# Fitting a nanobody to a greasy, acidic helical surface

How does a binder cover oily side chains without stranding the charged groups among them? That is the problem posed by this site on phage tail assembly chaperone G from Clostridium cadaveris, where helices mix leucines, methionines and aromatic rings with glutamates and amides.

Target sequence: MKITINNKEYKSVKMTRKYYKIYMEAFKQLENKEMYEDDDLDLMIKILVKLYDNNFTEDDINNELSVYEIVYNFMMLQENELLELNKKIEKAQKAFQKSKQ

Starting nanobody: QVQLVETGGGLVQAGGSLRLSCAASGRSISNLIMAWFRQAPGTEREFVALIFRSGTTLYADSVKGRFVISRDNDKNMAYLQMNSLKSEDTAIYYCGARSLFELGNVKSASIYEYWGQGTQVTVSS

Predicted structure:
């Protein structure tokens, strides 16, 4: 996953079980909300800083990203992991089918 | 808490097109994965297409290049444009959604929490 802040591009950490646990604890608090309050945005910002290895600060996000961009980048961490998992599942299934021919 | 209603099914000649709509109510689809599955008599429900909240799409190999899934979060709608229809596309088409991004096989019907009633698509020769 990549995020652009102040014209600089950053790459997210590998989603190890450690980072996945941190992310999912935050995600579960937010999953059924239709409207995000300031505390919800604060939580998203803290998680973004952690999942980008502290290569930028909360102040960088607060000053440079829109509310839409904060929510978008937080949610894309989950979506990207799910997409990559399913690419690997499909690759493995196709390889297994070919080995049985 | 999400109700899904499919429309746009019907009878169409092979080579023709149909556009299916999925209207959601009770909750915004903005944080949902939206998908289409289909079921022909005597078969299990088969993955057709899905669309992530970002707009990223996945398709079954059998429909790639012919079907286009889309979403309109402002209207709370998902769509399936079906082109170059074949007799093999005859099925009941179901709109599905999931409210959680749990890790799993997104092409499996079992992970979808919400389903519509289905709409019949019949492709005649």
């Amino acid at each position: 996953m990549k995020i652009t802040i102040n014209n600089k591009e950053y790459k997210s950490v590998k989603m190890t079980r450690k980072y996945y646990k941190i992310y999912m604890e935050a995600f579960k608090q937010l999953e059924n909300k239709e409207m995000y309050e300031d505390d919800d945005l604060d939580l998203m910002i803290k998680i973004l800083v952690k999942l980008y290895d502290n290569n930028f600060t909360e102040d960088d996000i607060n000053n440079e990203l829109s509310v839409y961009e904060i929510v978008y980048n937080f949610m894309m961490l989950q979506e990207n992991e799910l997409l990559e998992l399913n690419k690997k599942i499909e690759k493995a299934q196709k390889a297994f089918q070919k080995s049985k021919q | 808490q999400v109700q899904l209603v499919e429309t746009g099914g019907g009878l169409v000649q092979a080579g023709g097109s149909l556009r299916l709509s999925c209207a959601a109510s009770g909750r915004s689809i903005s944080n949902l994965i939206m998908a289409w599955f289909r079921q022909a008599p005597g078969t299990e429900r088969e993955f057709v297409a899905l669309i992530f909240r970002s707009g990223t799409t996945l398709y079954a190999d059998s429909v790639k290049g012919r079907f286009v899934i889309s979403r309109d979060n402002d209207k709370n709608m998902a769509y399936l444009q079906m082109n170059s229809l074949k007799s093999e596309d005859t099925a009941i088409y179901y709109c599905g959604a999931r409210s959680l991004f749990e890790l799993g096989n997104v092409k499996s019907a079992s992970i979808y929490e919400y389903w519509g009633q289905g709409t019949q698509v019949t492709v005649s020769s």

Numbering runs sequentially along each chain, without an antibody scheme. All structures and effects on binding are computed predictions, not measurements.

At the start, the binder's CDR1 reaches the target's E31, N32 and Y36, CDR2 covers its stretch from M75 to L83, and CDR3 spans its Y20, F27 and Q78 through E90. Each design makes replacements in the parent sequence, the best nanobody so far. Target residues are identified as such, and all others are the binder's.

## 1. R27Y + S99A + L103I

Problem: What consequence does R27Y + S99A + L103I have for binding?

Solution: Predicted binding becomes weaker. Y27 keeps arginine's hydrogen bond to target N32 but loses the one to the backbone of target E31, which A99 no longer brushes. I103 retains target Y20 but gives up E81 and L82, and the backbone at G104 and V106 lets go of target N86. Any of these losses could contribute.

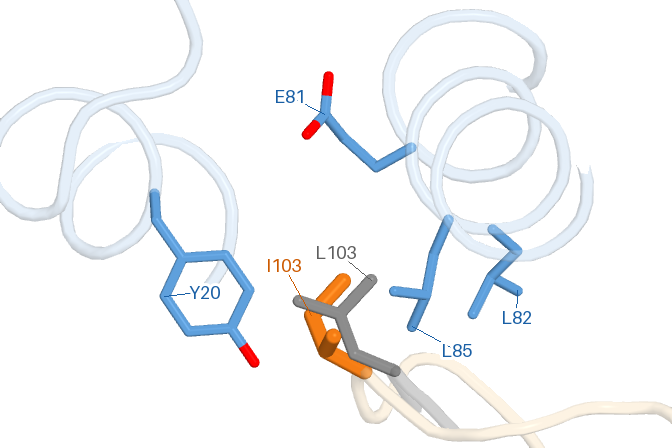
L103I near target Y20, E81, L82 and L85, with the old side chain gray, the new one orange and target residues blue. Only one of the repeated predictions is pictured each time, with dashes for its possible hydrogen bonds; some don't hold up in repeat predictions, and the text doesn't count them.

## 2. N31G + E102K

Problem: Could N31G + E102K boost affinity for the target?

Solution: No, it likely reduces predicted binding. Glycine in CDR1 has no side chain to hydrogen-bond with target Y36, while lysine in CDR3 only grazes target Q78 and L82, as glutamate does. A bond disappears with no visible compensation.

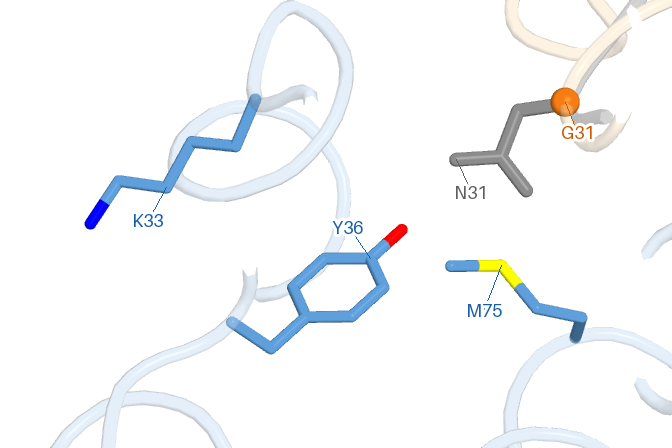
N31G beside target K33, Y36 and M75.

## 3. I33L + S54I

Problem: Would I33L + S54I leave the nanobody binding any differently from the parent sequence?

Solution: Yes, it is expected to bind more weakly. S54 in CDR2 hydrogen-bonds to target E79 through both hydroxyl and backbone. Isoleucine lies against target Y72, M76 and E79 but makes neither bond, plausibly leaving the carboxylate short of partners. L33 also loses a faint contact with target L82.

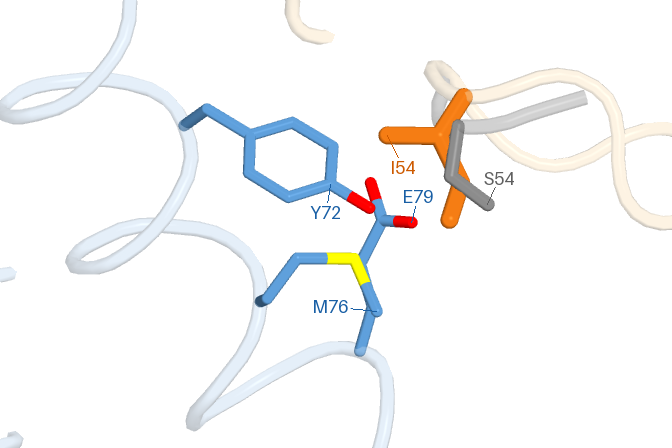
S54I among target Y72, M76 and E79.

## 4. L103I + G104W + K107H

Problem: Does L103I + G104W + K107H make the association less stable?

Solution: Yes, the modelled association becomes far less stable. In the parent's CDR3, L103 meets target Y20, E81 and L82, G104 bonds to target N86, and K107 pairs with target E90. Tryptophan adds bulk, and histidine is mostly uncharged, but the new complex is too uncertain to show what matters.

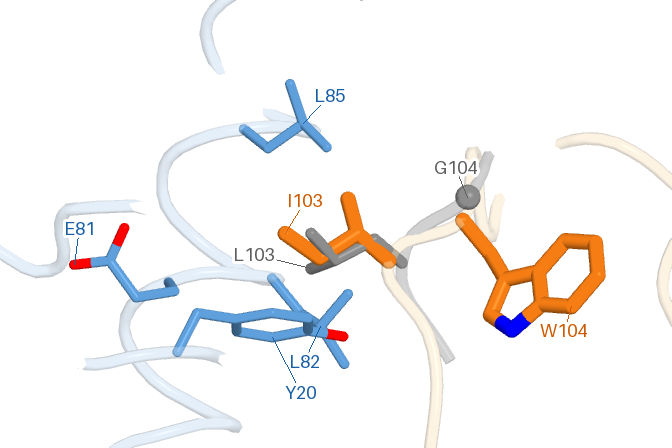
L103I and G104W with target Y20, E81, L82 and L85.

## 5. R27P + S54I + L103T

Problem: What does R27P + S54I + L103T do to binding?

Solution: Predicted binding becomes much weaker, and no reliable arrangement emerges. Proline removes the donors facing target E31 and N32, isoleucine removes the hydroxyl facing target E79, and threonine offers target Y20 less hydrocarbon. Disturbing all three loops together may be too much.

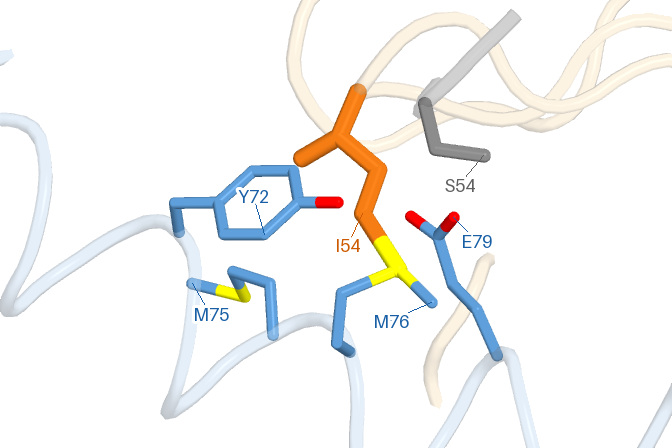
S54I facing target Y72, M75, M76 and E79.

## 6. N31G + R53F

Problem: Could N31G + R53F raise affinity?

Solution: Yes, it likely boosts predicted binding, and this becomes the parent sequence. R53 in CDR2 rests only on target M75, whereas phenylalanine covers target Y72, M75 and M76 and bonds to E79 through its backbone. L100 also settles against target E79. Since G31 again loses the bond to target Y36, the ring's fit among aromatic and sulfur-bearing neighbours is the likelier explanation, though it is not tested alone.

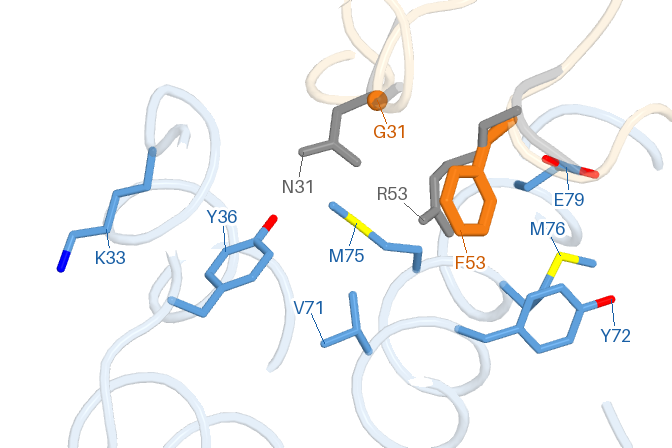
R53F and N31G with target K33, Y36, V71, Y72, M75, M76 and E79.

## 7. S28M + S54T + G104P

Problem: Would S28M + S54T + G104P bind any differently from the new parent?

Solution: Yes, far more weakly in the prediction, which cannot place the nanobody reliably. S28 only skims target E34 in the parent. Threonine keeps a hydroxyl for target E79 but adds a methyl group, and proline stiffens CDR3 where G104's backbone bonds to target N86. Their separate effects are unknown.

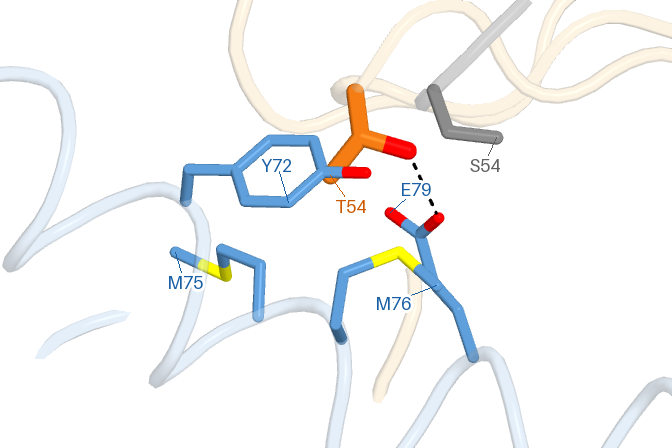
S54T near target Y72, M75, M76 and E79.

## 8. E102K + N105D + I111N

Problem: Does E102K + N105D + I111N destabilize the association?

Solution: No, the computed association becomes more stable, and all three replacements are carried forward. K102 gains a backbone hydrogen bond to target Q78, D105 rests on target I89 as asparagine does, and position 111 stays off the target. In CDR2, T56 gains a bond to target E79 as F53 loses its own. E102K also appears in the weaker design 2, so its value may depend on context.

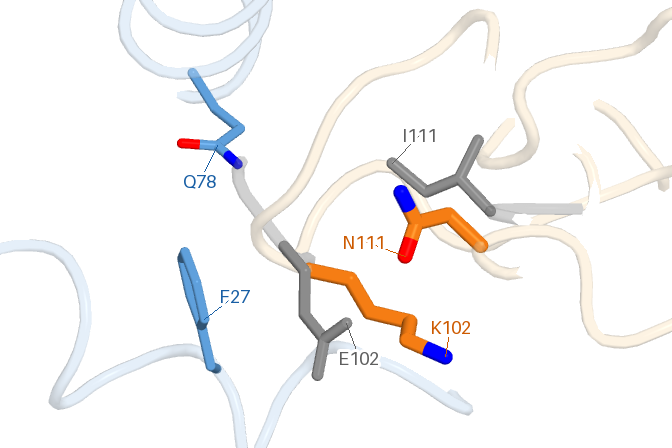
E102K and I111N, shown with target F27 and Q78.

## 9. G31P + L58Q + D105E

Problem: What consequence does G31P + L58Q + D105E have for binding?

Solution: Predicted binding becomes much weaker, although E105 reaches a new hydrogen bond with target Q93. Polar Q58 gives up leucine's snug contact with target L83 and N86, and T56 also leaves target L83. Uncovering that leucine may be costly. P31 skims target M75 just as glycine does, but could strain CDR1.

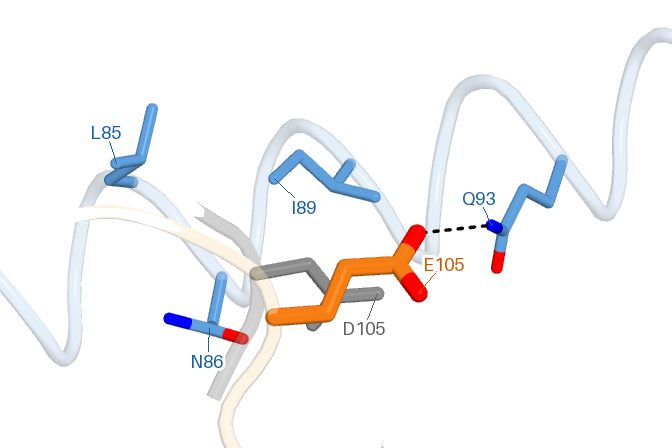
D105E near target L85, N86, I89 and Q93.

## 10. L100I + L103M + Y114L

Problem: Could L100I + L103M + Y114L strengthen binding?

Solution: No, predicted affinity likely falls. I100 keeps target Q78 and E79 but loses M75. M103 stays on target Y20 while trading M24 and F27 for E81, L82 and L85, and L114 loses a slight touch on target N32. These replacements are all hydrophobic, which suggests that shape matters as well as greasiness.

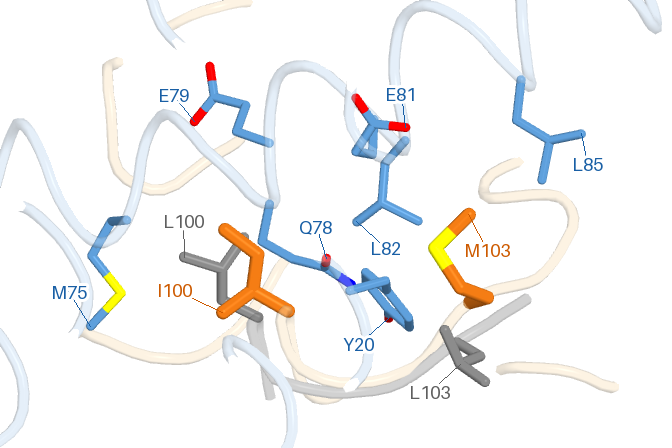
L100I and L103M among target Y20, M75, Q78, E79, E81, L82 and L85.

## 11. S28K + L103I

Problem: Would S28K + L103I bind any differently from the parent sequence?

Solution: No, essentially no differently in the prediction, and the parent stays. K28 loses serine's backbone bond to target E34, and I103 keeps target Y20 but not M24 or F27. Either these contacts are dispensable here, or lysine's charge near an acidic loop offsets their loss.

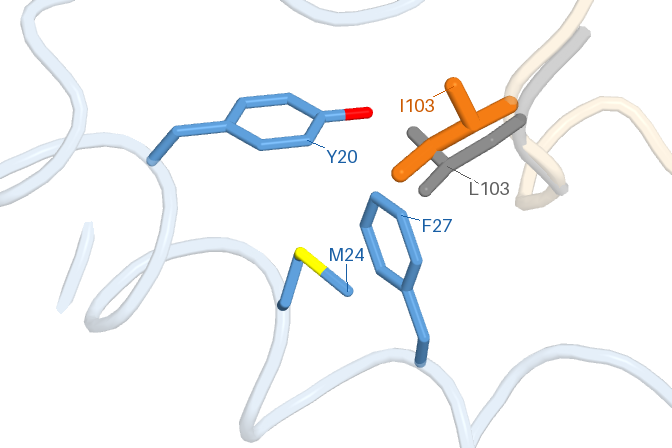
L103I beside target Y20, M24 and F27.

## 12. L100N + F101R + G104W

Problem: Does L100N + F101R + G104W make the association less stable?

Solution: Yes, it is predicted to be less stable. F101 occupies a pocket formed by target Y23, F27, L30, E31 and F74. Arginine gains a salt bridge to target E31 and contact with M24, but abandons Y23, L30 and F74. N100 loses target M75 and E79, while W104 merely grazes target L82 and L85. The new polar bonds apparently cannot repay the lost hydrophobic burial.

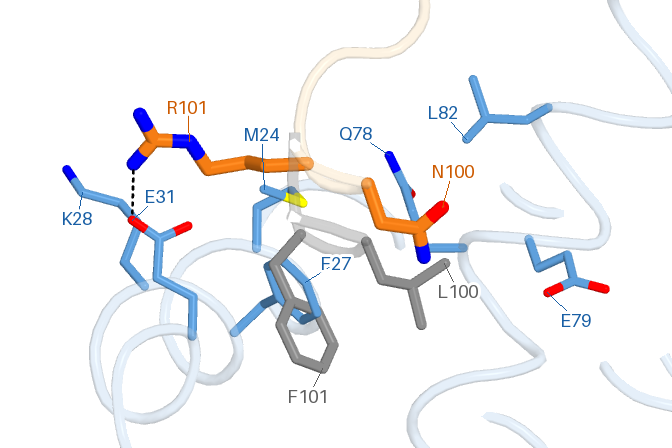
F101R and L100N with target M24, F27, K28, E31, Q78, E79 and L82.

## 13. K102L + L103V + V106Y

Problem: How does K102L + L103V + V106Y affect binding?

Solution: Predicted binding becomes far weaker, with no trustworthy structure to explain why. In the parent, K102's backbone bonds to target Q78, L103 covers target Y20, M24 and F27, and V106 meets target L82. The replacements respectively remove a charge, shorten a side chain and add a large ring.

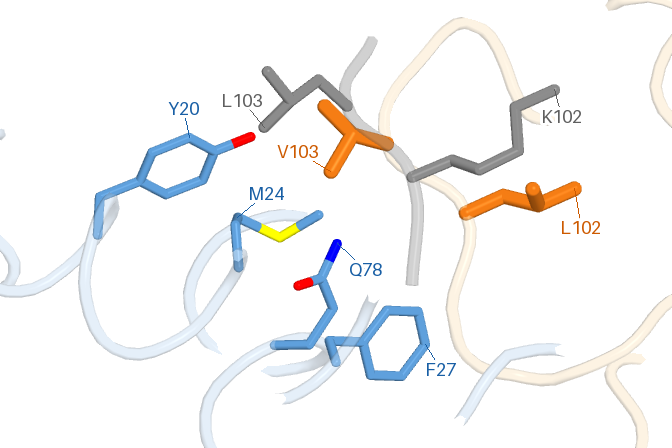
K102L and L103V near target Y20, M24, F27 and Q78.

## 14. R98F + K102V

Problem: Could R98F + K102V boost affinity?

Solution: No, it likely reduces predicted binding. F98 makes firmer contact with target L82 than arginine does, but V102 loses the backbone bond to target Q78, and F53 slips off target M76. Removing two positive charges from CDR3 may also suit this acidic surface poorly.

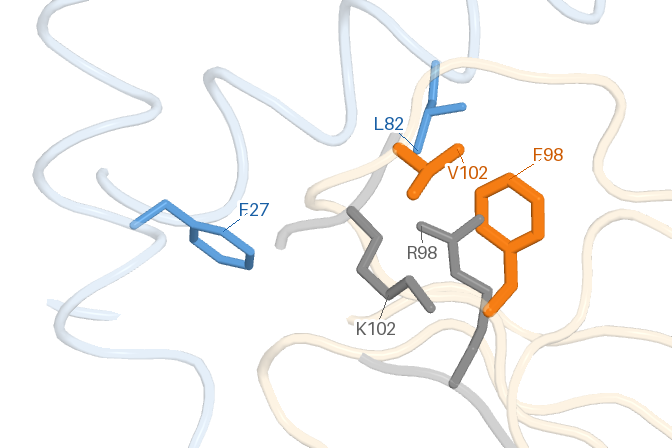
K102V and R98F with target F27 and L82.

## 15. R98M + V106I + N111D

Problem: Would R98M + V106I + N111D change how the nanobody binds?

Solution: Yes, it is expected to bind more weakly. I106 adds target N86 to valine's contact with L82, while M98 and D111 make no lasting contact. Elsewhere, R27 and S28 release target E34, and F53 leaves target M76. A more negative CDR3 is one possible cause.

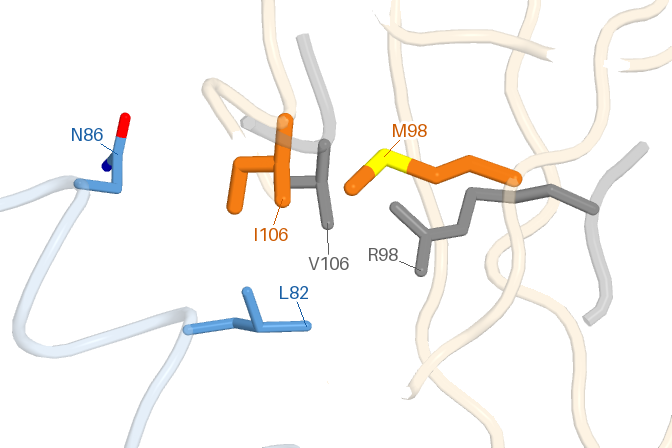
V106I and R98M near target L82 and N86.

## 16. F52L + R98M + V106I

Problem: Does F52L + R98M + V106I loosen the association?

Solution: Yes, the modelled association becomes less stable. F52 in CDR2 spans target E79, L82 and L83, but the smaller leucine misses L82, and neighbouring F53 loses target M76. I106 gains a backbone bond to target N86, while M98 again makes no lasting contact. Both recur from design 15, so the decline cannot be assigned to F52L.

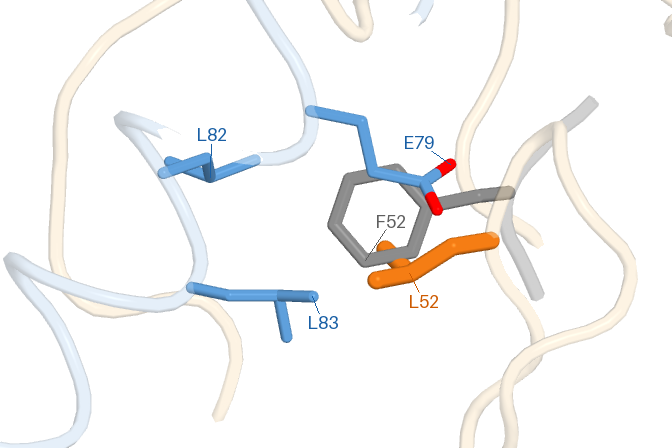
F52L against target E79, L82 and L83.

## 17. R27L + S54R + S99A

Problem: What consequence does R27L + S54R + S99A have for binding?

Solution: Predicted binding becomes much weaker. R54 reaches target Y68, Y72 and M76 instead of pairing with E79, so both its position and T56 lose their bonds to that glutamate. L27 drops away from target K33 and E34, and A99 cannot bond to the backbone of target E31 as serine does. The new contacts seem a poor exchange for those hydrogen bonds.

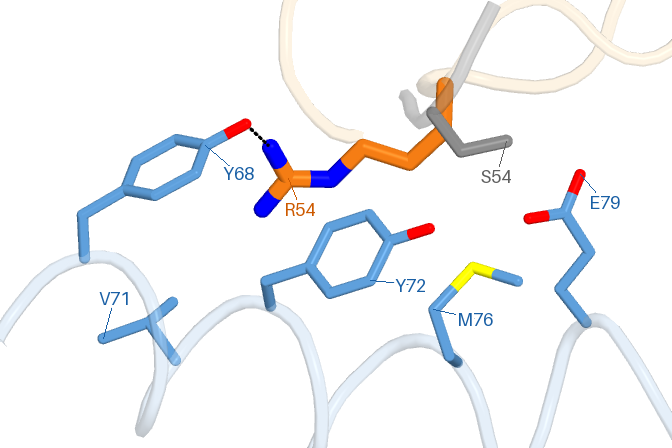
S54R among target Y68, V71, Y72, M76 and E79.

## 18. S28K + S30I + T57A

Problem: Could S28K + S30I + T57A improve affinity?

Solution: Yes, it likely boosts predicted binding, and all three replacements are kept. K28 gives up the backbone bond to target E34, I30 lightly brushes target Y36 as well as M75, and position 57 remains off the target. F101 gains contact with target M75. These modest shifts do not clearly explain the improvement.

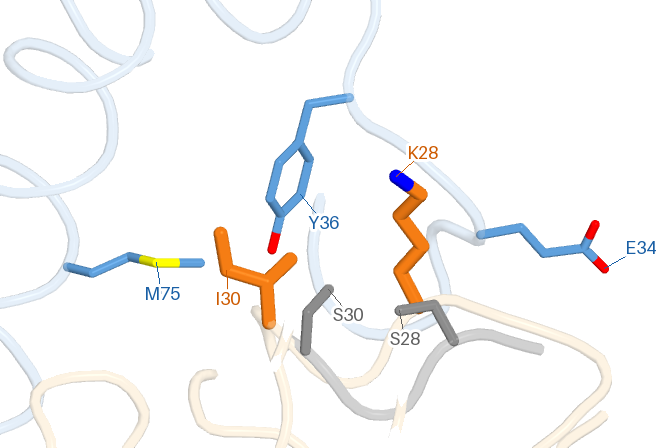
S28K and S30I near target E34, Y36 and M75.

## What this target wants

Design 18 is the best overall, with a confidently modelled interface and far stronger predicted binding than the start. It carries S28K + S30I + N31G + R53F + T57A + E102K + N105D + I111N.

Final nanobody: QVQLVETGGGLVQAGGSLRLSCAASGRKIIGLIMAWFRQAPGTEREFVALIFFSGTALYADSVKGRFVISRDNDKNMAYLQMNSLKSEDTAIYYCGARSLFKLGDVKSASNYEYWGQGTQVTVSS

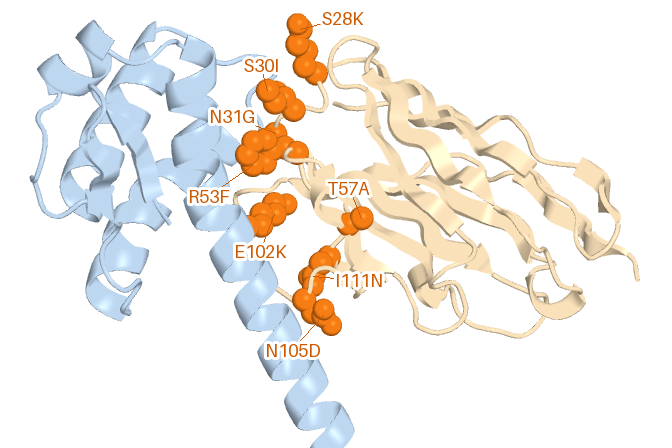
The final complex, with the target pale blue, the binder pale orange and the side chains that differ from the start as orange spheres.

The predictions favor aromatic rings on the hydrophobic patches: F53 over target Y72, M75 and M76, F52 over target L82 and L83, and F101 in the pocket around target Y23, F27, L30 and F74. Leucines at 58, 100 and 103 extend this cover, although isoleucine at 103 is tolerated in one combination.

Around those patches, they favor small hydroxyl groups and positive charges. S54 and T56 bond to target E79, while S99 and R27 hold the target's backbone around E31 and K33. In the final model, K102 forms a salt bridge with target E31 and K107 with target E90, and the backbone at 100 and 102 bonds to target Q78.

The predictions disfavor designs that enlarge S54, introduce proline into these loops, put polar side chains at 58, 100 or 101, or remove positive charge at 27, 98, 102 or 107. Because the replacements come in combinations, these remain inferences. The favored pattern is close hydrophobic cover that still leaves the target's glutamates with partners.